# Mutations in a minibinder against a DUF1273 domain-containing protein

The target is a DUF1273 domain-containing protein.

Target sequence: MDRSREHTAAFTGHRRYDGECDDALRAVVRELYGRGFRVFWSGMALGFDLAAAEAVLALRGELPGLWLCCAVPFPGQADRFPEADRLRYMRILDRADEVATLAPRYEPRCYLRRDEFMVERSAAVVAWFDGGKGGTRYTWDYARRCKAERINLWCDGQQELF

Starting binder sequence: SEAEEIARRFPTAAELKKRIGELSEQLRELLAREDAEEDPEKYIALARQHGRTQAKLLAAYRLYKAAQ

All structures and binding effects described here are predicted by computation, and none is measured in a laboratory.

Step 1. With the starting binder as the working design, is binding lost with R48M, in helix 3? Prediction: yes, binding declines sharply. Binder R48 only grazes target W154 and D156, yet with methionine the model finds no reliable placement for the binder. A positive charge near the acidic D156 may matter, although such light contact does not explain so large an effect. R48 stays.

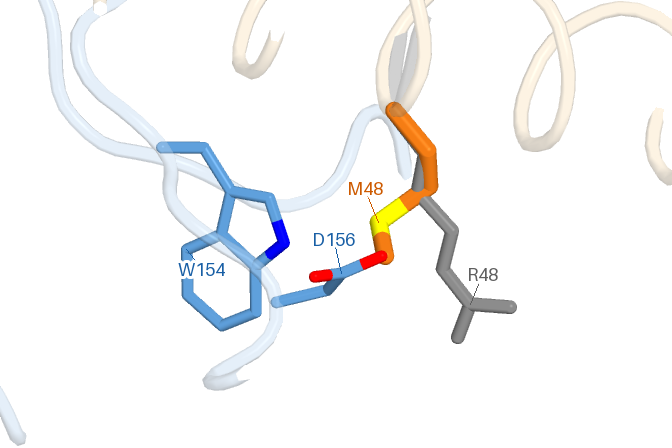
R48M laid onto the earlier design's pose, with the old side chain in gray, the new one in orange and target W154 and D156 in blue. Throughout, dashed lines are the polar contacts of just the one model drawn; a bond that most other predictions lack is treated as absent in the text.

Step 2. What does D35W, in helix 2, do to binding? Prediction: it severely impairs binding. Binder D35 lies against target R144 and forms salt bridges with both R144 and R150, whereas the variant has no convincing bound arrangement. A bulky, neutral ring presumably cannot replace a carboxylate that pairs with two arginines. The working design keeps D35.

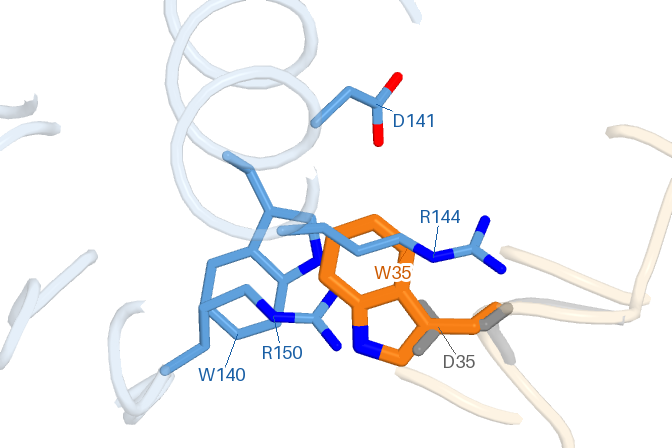
D35W superimposed on the earlier design's pose, with target W140, D141, R144 and R150.

Step 3. Is the Y61F variant, altered in helix 3, going to bind the target worse? Prediction: no, better. Either ring rests against target E31, but with phenylalanine, binder K65 gains a salt bridge to E31 and binder L16 meets target F162. Removing the hydroxyl may make it easier for the lysine to pair with the glutamate. Y61F enters the working design.

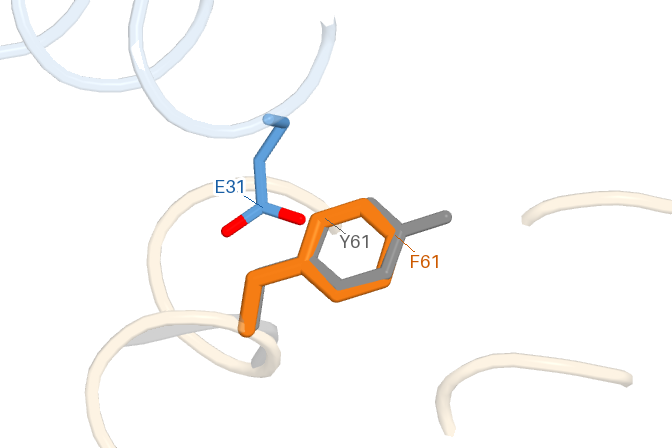
Y61F beside target E31.

Step 4. If you try Y43L in helix 3, what outcome for binding do you anticipate? Prediction: an improvement. The tyrosine contacts target G131 and R137 and hydrogen-bonds to W140, while leucine only brushes D130, G131 and R137. Nearby, binder A47 settles against target D130, and binder I44 leaves target G131 and G132. A smaller side chain may let the helix seat more comfortably along this loop, outweighing the lost hydrogen bond. Y43L is carried forward.

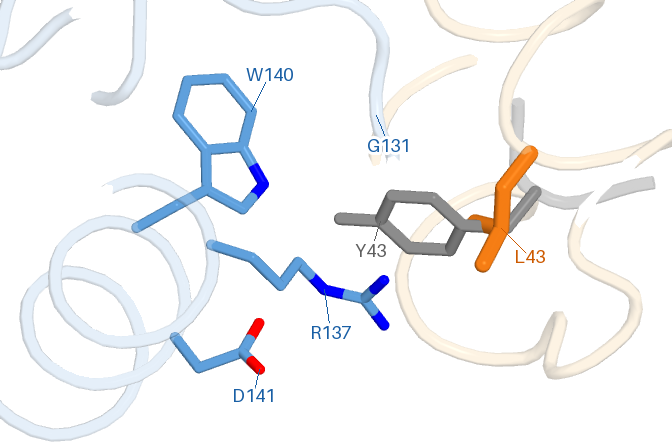
Y43L with target G131, R137, W140 and D141.

Step 5. In the computational model, does A59I, in helix 3, tighten or loosen the complex? Prediction: it tightens the complex. Alanine has no lasting contact with the target, but isoleucine reaches target L161 and F162. Binder A55 and L58 also gain contact with L161, and binder R62 with F162. The larger nonpolar side chain appears to gather the end of the target chain into a hydrophobic cluster. A59I joins the working design.

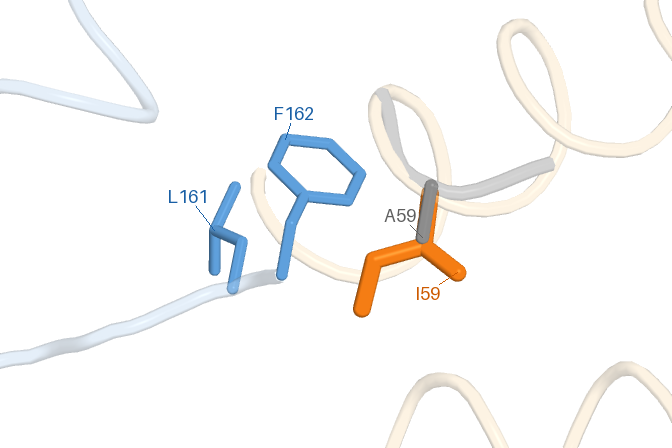
A59I with target L161 and F162.

Step 6. True or false: the E37Y variant, altered in a binder loop, outperforms the working design in binding? Prediction: false, it falls far short. Binder E37 makes only glancing contact with target R137, and the tyrosine variant cannot be placed on the target with confidence. Lost charge attraction to the arginine is a plausible cause, but the contacts alone do not establish it. E37 remains.

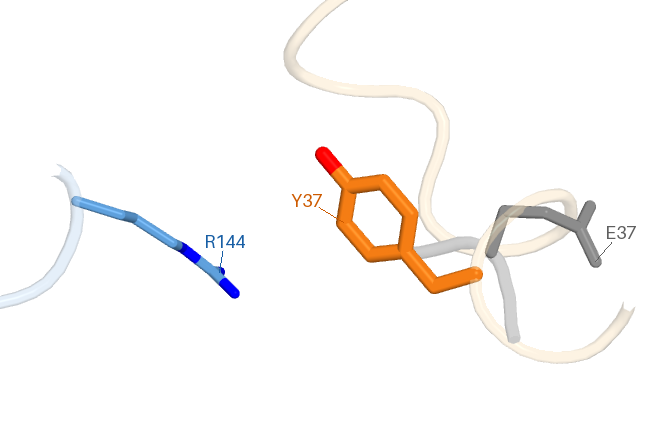
E37Y overlaid on the earlier design's pose, with target R144.

Step 7. Is binding lost with E34I, in helix 2? Prediction: yes, to a large degree. Glutamate skims target W140, and isoleucine skims W140 and R137. Elsewhere, binder P11, L16 and R19 pick up contacts at target L161 and F162, while binder L31, H50 and A55 lose their packing against target R150, W140 and L161, respectively. Removing an acid near the target's arginines may unsettle the central interface more than the new contacts can offset. The mutation is set aside.

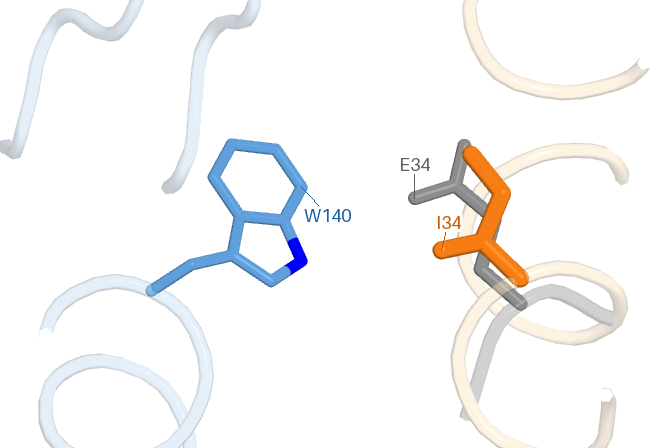
E34I beside target W140.

Step 8. How does L58M, in helix 3, affect binding? Prediction: it impairs binding. Leucine touches A24, A27 and V28 on a target helix, as well as target L161. Methionine keeps A27 and V28 but trades A24 and L161 for the charged E31. Branched leucine seems to fit this nonpolar patch better than a longer, more flexible chain does, and it stays in the working design.

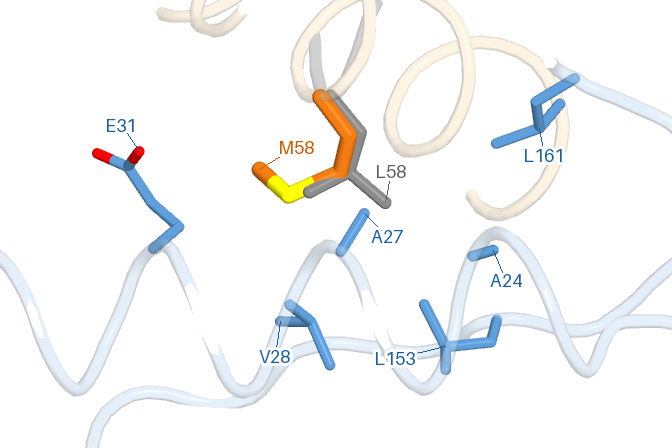
L58M among target A24, A27, V28, E31, L153 and L161.

Step 9. Is the R48K variant going to bind the target worse? Prediction: no, about equally. In the present working design, R48 lies against target D156 and forms a salt bridge with it, and lysine does both too. Binder A55 loses target L161 at no evident cost. Taken with step 1, this suggests that position 48 needs a positive charge more than arginine's particular shape. The working design is unchanged.

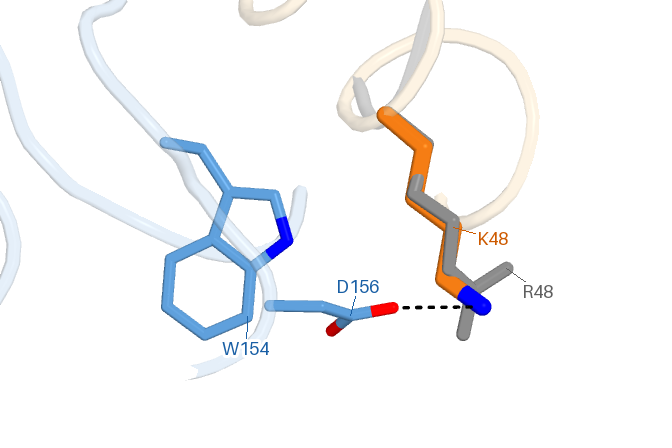
R48K with target W154 and D156.

Step 10. What would you expect for binding if you tried G51N in helix 3? Prediction: a steep decline. Glycine sits lightly against target N152, L153 and W154. Asparagine presses on W154 and hydrogen-bonds to target Q159 and the backbone of L153 and W154. Binder L43, I44 and A47 also gain contacts, while A55 loses target L161. These mostly added contacts do not explain the decline, though fitting a side chain into so close an approach may carry a cost. G51 is retained.

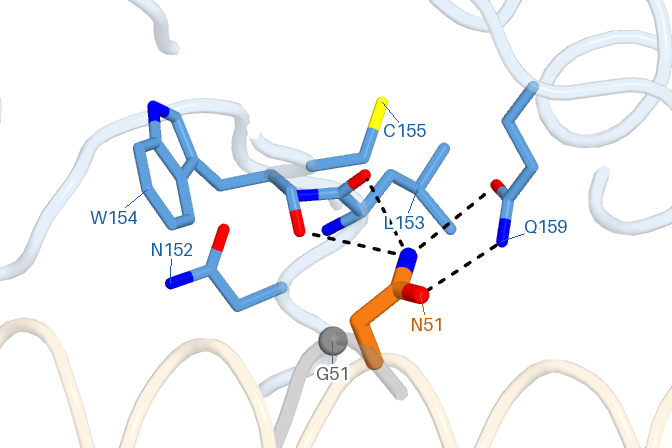
G51N with target N152, L153, W154, C155 and Q159.

Step 11. Does R62A, in helix 3, tighten or loosen the modelled complex? Prediction: it loosens the complex. Arginine leans on target F162, whereas alanine makes no steady contact, and binder A55, L58 and I59 all lose target L161. The long arginine side chain probably helps hold the end of the target chain where its neighbours can reach it. R62 stays.

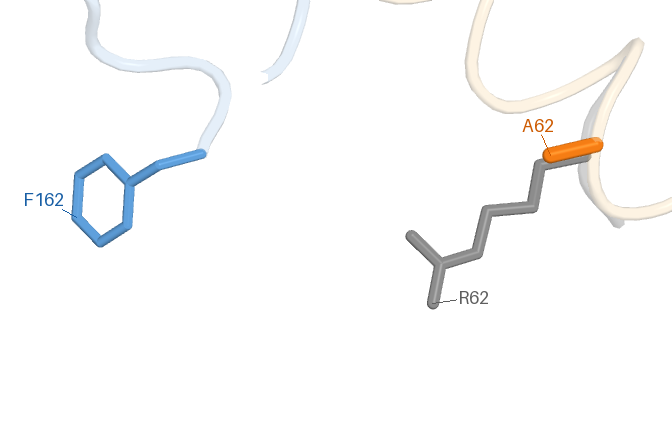
R62A beside target F162.

Step 12. True or false: the L43W variant binds better than the working design? Prediction: false, it binds far worse. In place of leucine's light touch, tryptophan packs against target F129, G131, R137 and W140, and binder A55 parts from target L161. Since leucine also outperforms tyrosine in step 4, a large aromatic ring here likely crowds the target loop despite the contacts it makes. L43 is kept.

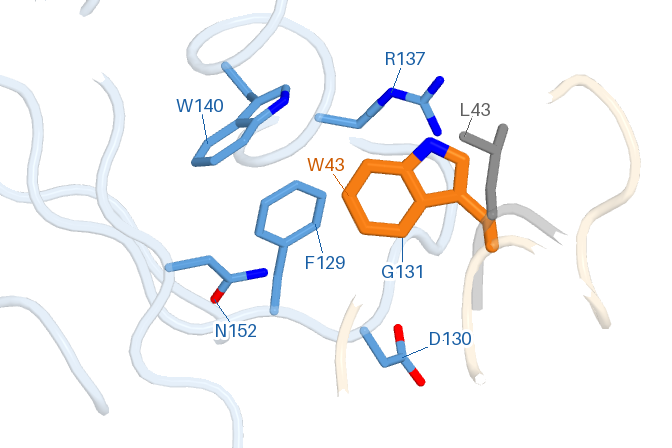
L43W among target F129, D130, G131, R137, W140 and N152.

Step 13. Is binding lost with G51M? Prediction: yes, it drops greatly. Methionine lodges against target L153 and W154, which glycine only grazes, and the binder shifts on the target. Binder R48 no longer packs against target D156, nor binder L58 against target A24. With both a polar and a nonpolar replacement faring poorly, lack of room is the simplest inference. Glycine remains.

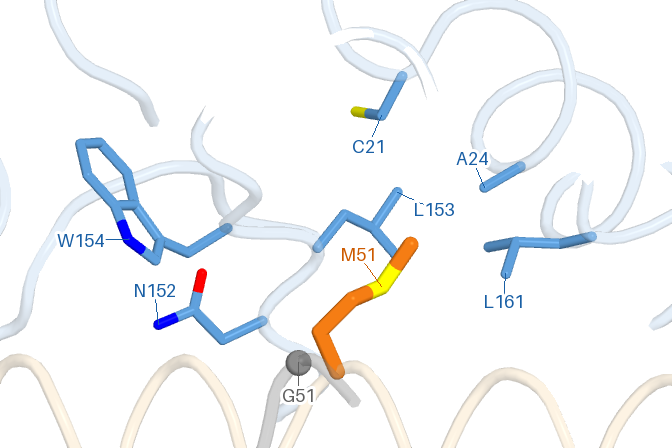
G51M with target C21, A24, N152, L153, W154 and L161.

Step 14. What does I44Y, in helix 3, do to binding? Prediction: it leaves binding about unchanged. Isoleucine scarcely reaches target D130, while tyrosine rests on D130 and G132, but the salt bridge from binder R48 to target D156 disappears. The gain and the loss may cancel. The working design keeps I44.

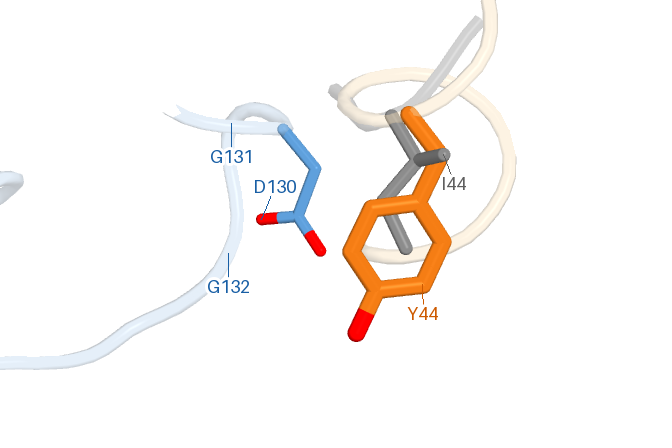
I44Y with target D130, G131 and G132.

Step 15. Will the Q54S variant, altered in helix 3, bind the target worse? Prediction: yes, worse. Glutamine lies along I151 in a target strand. Serine instead hydrogen-bonds to the backbone of target N152, and binder A55 loses target L161. The new bond apparently does not repay the packing that the longer side chain provides. Q54 stays.

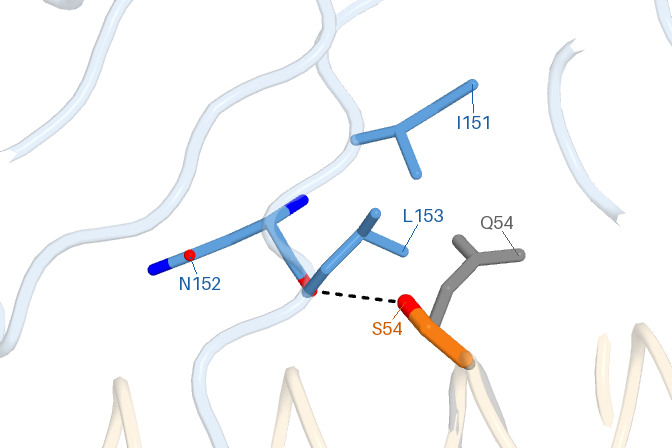
Q54S with target I151, N152 and L153.

Step 16. If you try F61L, what do you anticipate for binding? Prediction: essentially no change. Leucine sits against target E31 just as phenylalanine does. Together with step 3, this suggests that a nonpolar side chain suits the position and need not be aromatic. The working design retains F61.

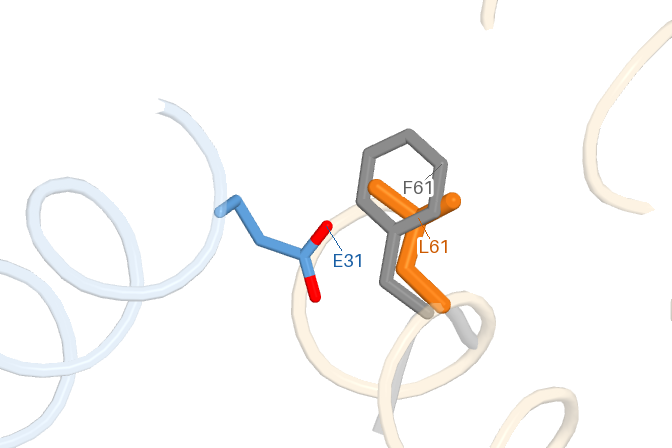
F61L beside target E31.

The best design overall carries Y43L+A59I+Y61F. It is predicted to bind far better than the starting binder, and its interface is modelled with confidence.

Final binder sequence: SEAEEIARRFPTAAELKKRIGELSEQLRELLAREDAEEDPEKLIALARQHGRTQAKLLIAFRLYKAAQ

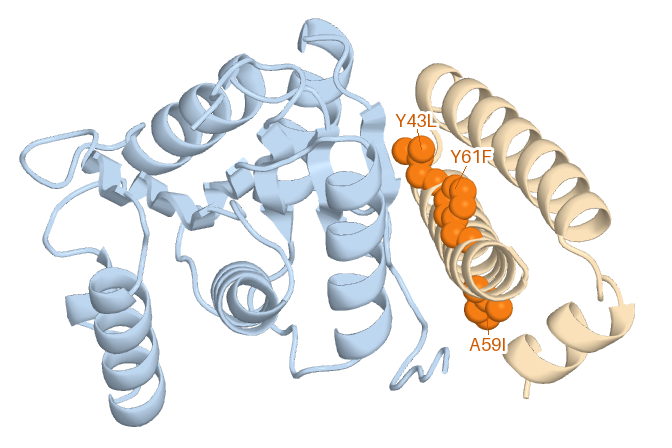
The whole final complex, with the target in pale blue, the binder in pale orange and the side chains of Y43L+A59I+Y61F as orange spheres.

For this target, the predictions favor a binder whose helix 3 carries most of the interface. Branched nonpolar side chains suit positions 58 and 59: L58 covers target A24, A27 and V28, and it joins A55, I59 and the long R62 in holding target L161 and F162. Phenylalanine or leucine serves at binder position 61, against target E31. Binder Q54 supplies the reach to target I151, while binder L31 and H50 both meet target W140.

The predictions also favor complementary charges, with binder D35 facing target R144 and R150, arginine or lysine at 48 facing target D156, and binder K65 facing target E31. They favor keeping the binder's acidic E34 and E37, however light their contacts, along with glycine at 51 and a modest side chain such as leucine at 43. The changes they disfavor are replacing the charges at 34, 35, 37 or 48 with hydrophobic residues, shortening 54 or 62, putting methionine at 58, and adding bulk at 43 or 51, even when that bulk brings more contacts.